# Side-chain replacements in a minibinder against a STAS domain-containing protein

A phenylalanine on a loop was the most distinctive residue of this site on a STAS domain-containing protein from Actinomycetes. The starting design, a helical minibinder of 87 residues, gathered side chains from its third and fourth helices around it. All structures and binding effects described here were computed, and experiments might show otherwise.

Target sequence: MDRTTAVPTSRDNVAVDFGVIELTGTLHHDDAQRTLVLLTDEGPERISVNLEAYGLTTGPGRLFVKDWSEHAGLAERLQVAGFVRIVRSVAVGPFASIAHEVEVTL

Starting binder: MNEELIREQLRYHEKRFKKLGFEDLFERHKEAVRLNRDELDRMDDFGIMEAISEIMGRGYALIASGKPEKAESPEEIAEAVKRKLYQ

Co-folded model of the target and the binder:
Amino acid sequence: MDRTTAVPTSRDNVAVDFGVIELTGTLHHDDAQRTLVLLTDEGPERISVNLEAYGLTTGPGRLFVKDWSEHAGLAERLQVAGFVRIVRSVAVGPFASIAHEVEVTL
Amino acid sequence: MNEELIREQLRYHEKRFKKLGFEDLFERHKEAVRLNRDELDRMDDFGIMEAISEIMGRGYALIASGKPEKAESPEEIAEAVKRKLYQ
């Protein structure tokens, strides 16, 4: 049960609230890549962020969601909607921006 | 290298601002990226992405506040982000 044997999971007809805009589509979790993407009619909207450059990785079923810029407040909204559970938060980078490690609960 | 990353980040945010209906605001924040070019040139790739995110984040926050007519000048945006970087 590691990420190399996981099959990607999806949930159709999902609305994701980005705060300033709500987008709909298929929420796709690829645990092998540690990605969470909303696939919309206009293309993919990446929700997860890769923090390997800061020495930060996650275990199976988990990934990072940033809490700045276009994604401010996103992790909390995903949790309220039942798509993730926030596990911990960490300050990263020169601006001390907050990223959340989440467990995907699709 | 750095130019390609900056271009990719600008294109990503341009698409989002257009979807929100705030193309003019994007252009203002894009100019702030240019005004902070000396800072960006001294950063690694992740620093560049974060600095651009800070610049654009001021635009997203303005939109979220419901007061987009109170946009800062490009110079004000660039200075605010520069100040945060050196605090």

Each trial was made on, and compared with, the best design so far, called the baseline.

Trial 1. E50Y replaced a glutamate in the binder's third helix that hydrogen-bonded to target Tyr54 and lay against Tyr54 and Phe95. Introducing it was predicted to lower binding. Tyr50 touched target Trp68, Gly93, Pro94, Phe95 and Ser97, with hydrogen bonds to Ser97 and the Val92 backbone. Binder Ala51, however, lost Phe95, suggesting that the bulky ring disturbed the neighbouring fit.

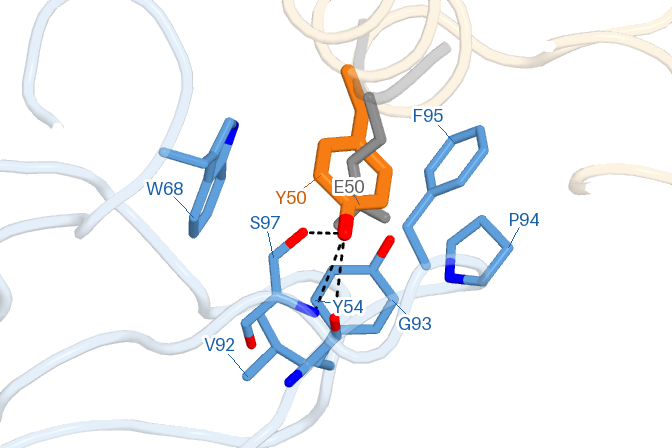
E50Y, with the old side chain in gray, the new in orange and target residues, including Tyr54, Trp68 and Phe95, in blue. In every panel, a dashed line is a polar contact in that particular model; the discussion ignores those that don't recur across predictions.

Trial 2. E54D shortened a third-helix glutamate that rested on target Phe95. The computed result was a loss of binding relative to the baseline. Asp54 still reached Phe95, but nearby contacts shifted and binder Glu50 lost its hydrogen bond to target Tyr54. The shorter chain may have held its charge too near the ring.

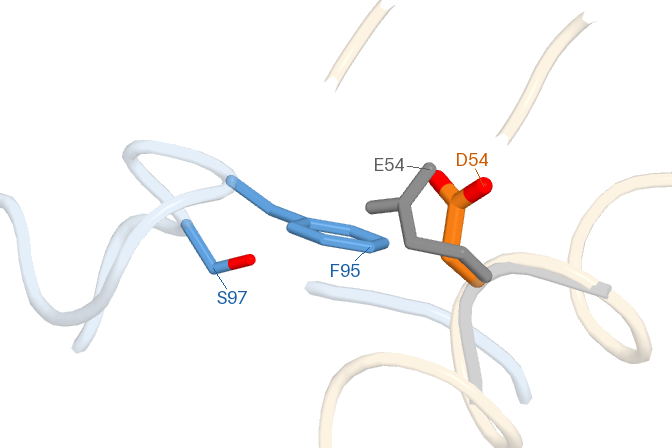
E54D beside target Phe95 and Ser97.

Trial 3. Y60F removed the hydroxyl from a third-helix tyrosine lying against target Ser69 and Glu70. Carrying it, the design was expected to bind more weakly than the baseline. Phe60 kept only Glu70, and binder Ile63 parted from target Val20, so the hydroxyl probably helped seat the ring on this polar loop.

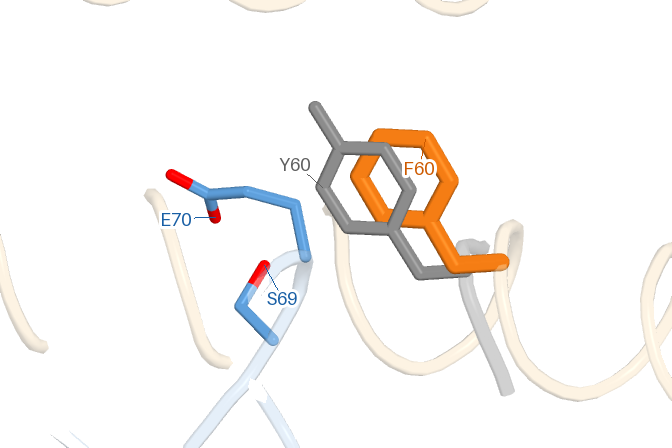
Y60F beside target Ser69 and Glu70.

Trial 4. Y12D replaced a first-helix tyrosine that touched and hydrogen-bonded to target Glu70. Predicted affinity was roughly preserved, and the replacement was not adopted. Asp12 made no lasting contact, while binder Tyr60 and Ala64 both reached target Val20. Either the tyrosine contributed little or the new packing compensated.

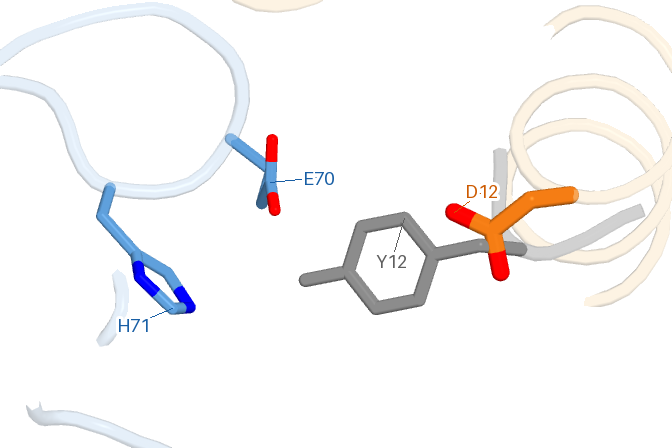
Y12D near target Glu70 and His71.

Trial 5. A51V and Y60L altered two third-helix residues, the alanine touching target Phe95 and the tyrosine on target Ser69 and Glu70. The pair gave a poorer predicted binder than the baseline. Val51 kept Phe95, but Leu60 held only Glu70, and hydrogen bonds to target Tyr54 and Glu70 disappeared. Losing the tyrosine was a plausible cause, though the two replacements were not separated.

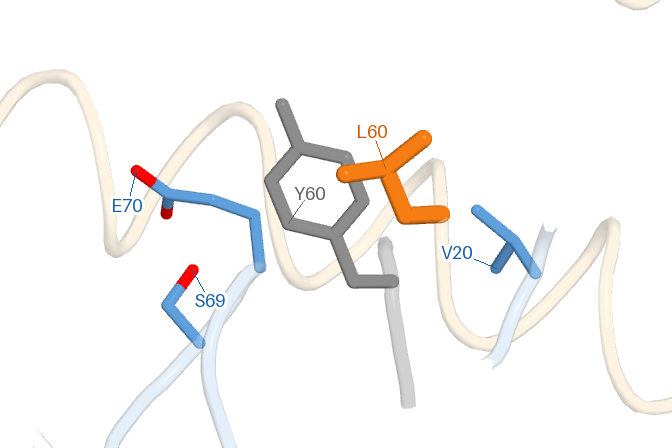
Y60L with target Val20, Ser69 and Glu70.

Trial 6. R16E and E54K reversed two charges. Arg16, in the first helix, had formed a salt bridge with target Glu45 and touched Glu70, while binder Glu54 had rested on Phe95. Introducing both was predicted to lower binding sharply. The variant could not be placed reliably on the target, leaving its contacts unknown. Repulsion between Glu16 and the target's glutamates was possible, but Lys54 could also have been responsible.

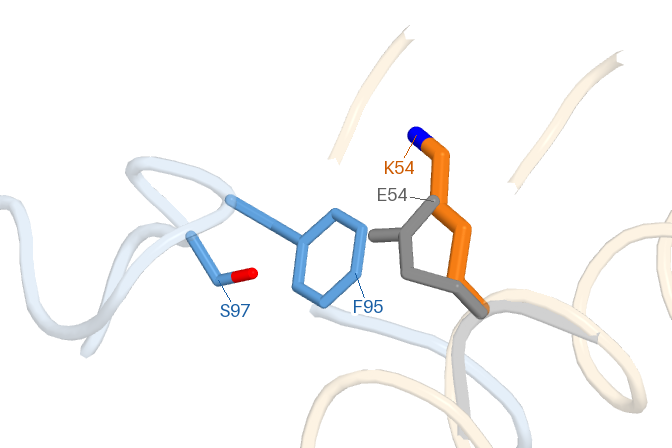
E54K near target Phe95 and Ser97, with the variant laid onto the earlier design's pose.

Trial 7. A51L enlarged the alanine that touched target Phe95. The modelled result was a gain in binding, and the variant became the baseline. Leu51 met the same residue and no other contact changed. Its larger nonpolar side chain probably covered the aromatic ring more fully.

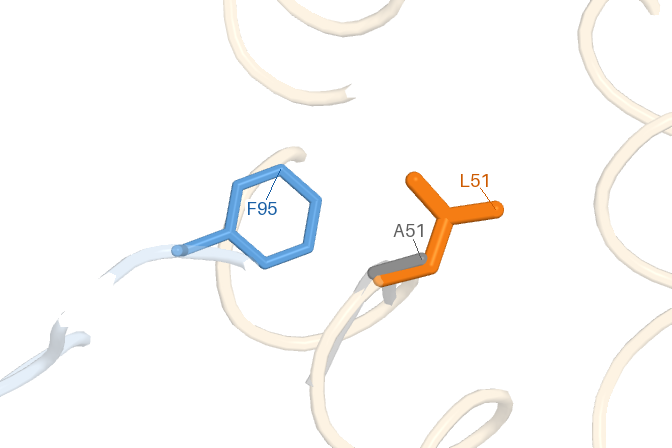
A51L beside target Phe95.

Trial 8. E50Q put an amide in place of the carboxylate on the residue that touched target Phe95 and hydrogen-bonded to Tyr54. Carrying it, the design was predicted to bind more strongly, and Gln50 joined Leu51 in the baseline. The glutamine left Tyr54, lay against target Trp68, Pro94 and Phe95, and hydrogen-bonded to Trp68, Ser97 and the Val92 backbone. An amide both donates and accepts hydrogen bonds, and it apparently suited these loops without glutamate's charge or tyrosine's bulk.

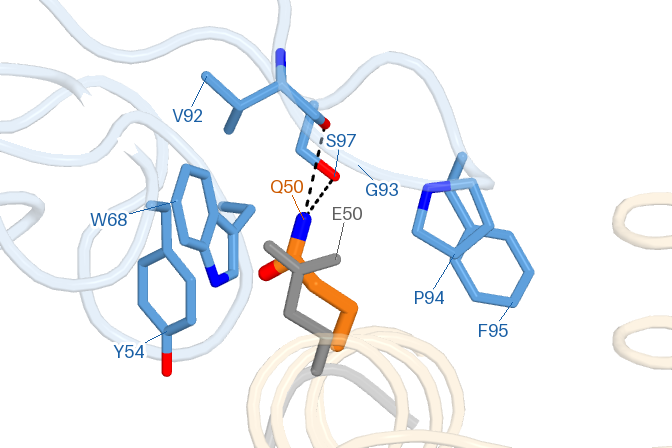
E50Q among target Tyr54, Trp68, Val92, Phe95 and Ser97.

Trial 9. R16V removed the arginine that paired with target Glu45 and touched Glu70, while K30A removed a second-helix lysine with no stable target contact. With both made, predicted affinity climbed, and both entered the baseline. Neither new residue engaged the target, but binder Tyr60 and Ala64 settled against target Val20. Removing the long arginine may have allowed this shift, although neither replacement was tested alone.

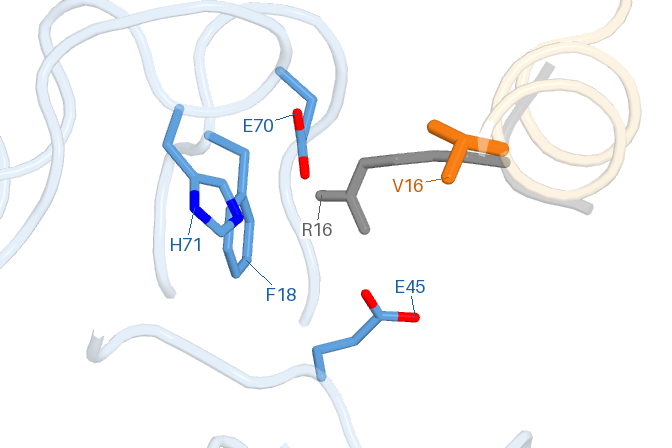
R16V near target Phe18, Glu45, Glu70 and His71.

Trial 10. V16R restored arginine where valine had no steady partner, and K84R replaced a fourth-helix lysine lying on target Phe95. Together they gave a poorer computed binder than the baseline. The salt bridge to Glu45 returned and Arg84 hydrogen-bonded to the Phe95 backbone, but binder Phe46 lost target Val92 and Gly93, and binder Tyr60 lost Val20. The added polar bonds seemingly did not repay the lost packing, whichever replacement caused it.

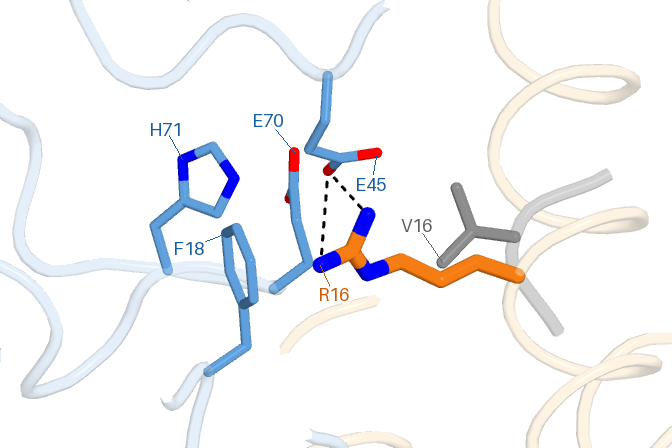
V16R near target Phe18, Glu45, Glu70 and His71.

Trial 11. S53F replaced a third-helix serine that only grazed target Trp68 and Ser69. Introducing it was expected to lower binding. Phe53 pressed against both residues, but binder Gln50 lost its hydrogen bond to Trp68. The ring probably crowded a more useful interaction.

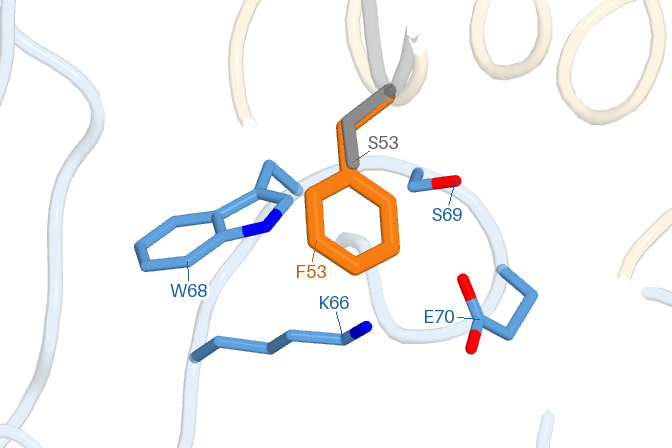
S53F beside target Lys66, Trp68, Ser69 and Glu70.

Trial 12. Y60L, now made alone, replaced the tyrosine spanning target Val20, Ser69 and Glu70. The predicted result was a large loss of binding. Leu60 touched the same residues, so the contacts did not explain it. Taken with Y60F, it suggested that both the flat ring and its hydroxyl mattered.

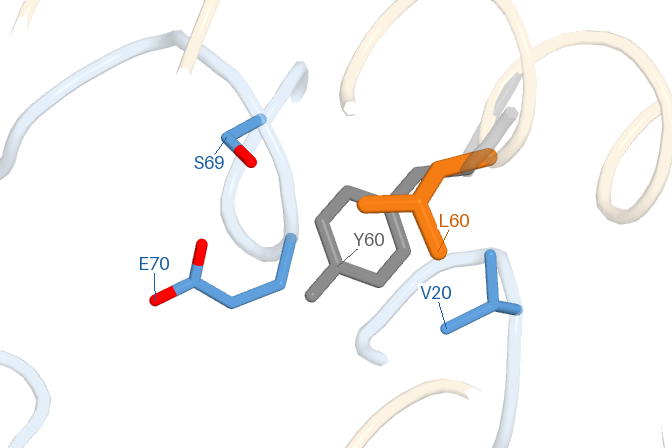
Y60L beside target Val20, Ser69 and Glu70.

Trial 13. K84I replaced the lysine lying on target Phe95. Carrying it, the design was modelled as a weaker binder than the baseline. Ile84 still touched Phe95, and no altered contact accounted for the difference. Lysine's flexible, unbranched chain may have followed the ring better.

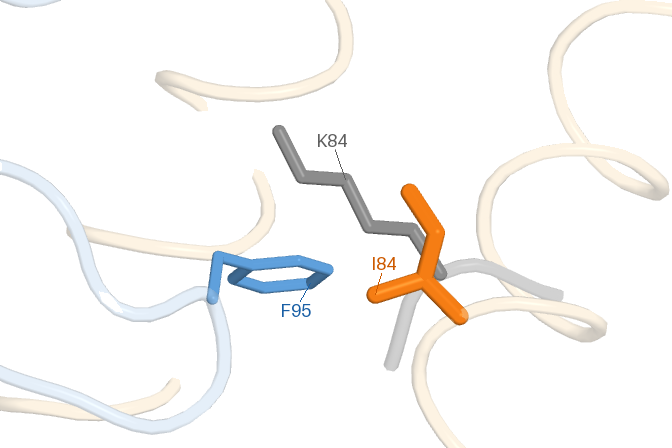
K84I beside target Phe95.

Trial 14. D24E lengthened a second-helix aspartate that had no regular partner on the target. Computed affinity was essentially preserved, and the baseline stood. Glu24 also stayed clear of the target, which presumably made this conservative change immaterial.

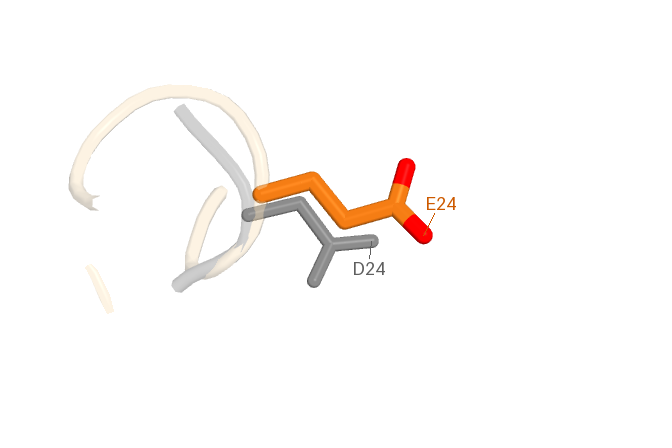
D24E, with no target residue close enough to draw.

Trial 15. G57L added a side chain where a third-helix glycine just brushed target Ser69. It gave a far poorer predicted binder than the baseline. Leu57 lay against Ser69, while binder Gln50 lost target Pro94. Glycine probably let the helix approach the loop closely, and leucine wedged them apart.

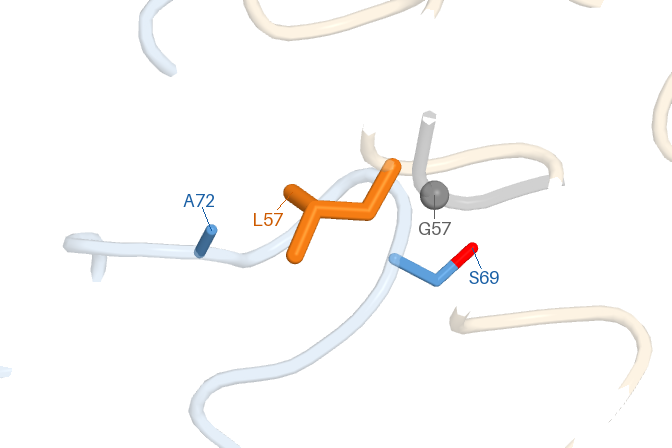
G57L beside target Ser69 and Ala72.

Trial 16. R7E reversed the charge of a first-helix arginine that made no lasting target contact. Introducing it was predicted to leave binding about intact, and it was not carried forward. Glu7 found no partner either, and was probably too distant for its charge to matter.

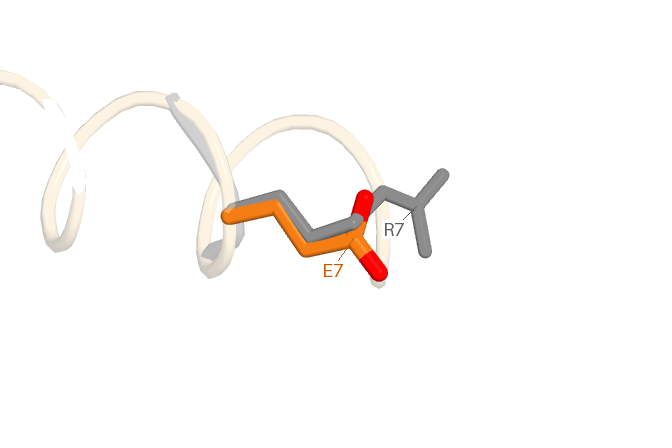
R7E, with no target residue close enough to draw.

Trial 17. E54D again shortened the glutamate on target Phe95, this time alongside binder Gln50 and Leu51. The computed result was a loss of binding relative to the baseline. Asp54 kept Phe95, but Gln50 lost its hydrogen bond to target Trp68. In both backgrounds, aspartate cost position 50 a hydrogen bond, suggesting that glutamate's length supported its neighbour's placement.

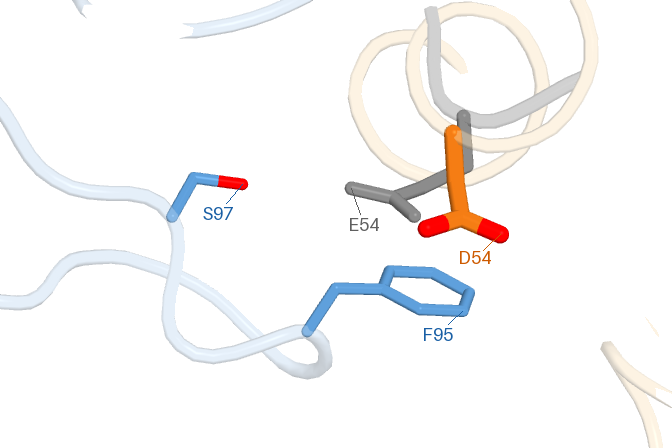
E54D near target Phe95 and Ser97.

The best design overall was the baseline established in trial 9. It carried R16V, K30A, E50Q and A51L, was predicted to bind far better than the start, and had a confidently modelled interface.

Final binder: MNEELIREQLRYHEKVFKKLGFEDLFERHAEAVRLNRDELDRMDDFGIMQLISEIMGRGYALIASGKPEKAESPEEIAEAVKRKLYQ

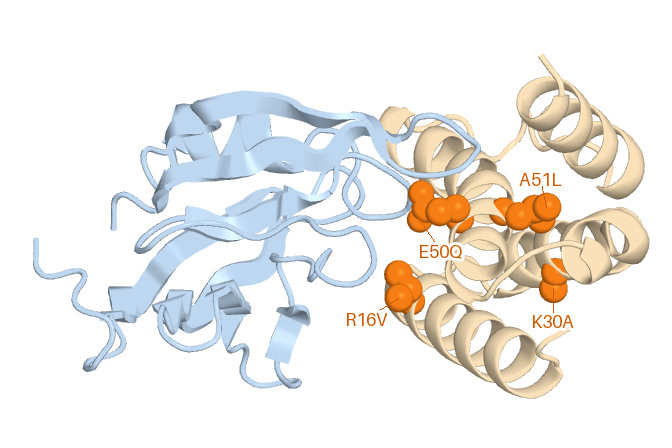
The final complex, with the target in pale blue, the binder in pale orange and side chains that differ from the start as orange spheres.

The predictions favored a binder that enclosed target Phe95, using leucine at position 51 and the long chains of Glu54 and Lys84, alongside the untested Val81 and Leu85. At position 50 they favored a neutral amide that could hydrogen-bond to target Trp68 and Ser97. At position 60 they favored tyrosine, lying across target Val20, Ser69 and Glu70, with binder Leu20, Ile63 and Ala64 adding nonpolar cover to Val20. The salt bridge from binder Arg16 appeared dispensable, and positions 7, 12 and 24 tolerated the replacements tried.

The changes to avoid, by the same predictions, were bulky residues at binder positions 50, 53 and 57, a shorter acid at 54, phenylalanine or leucine at 60, and isoleucine at 84. Added size was favored at position 51 against Phe95, whereas the helix facing target Trp68 and Ser69 fared best with its small serine and glycine.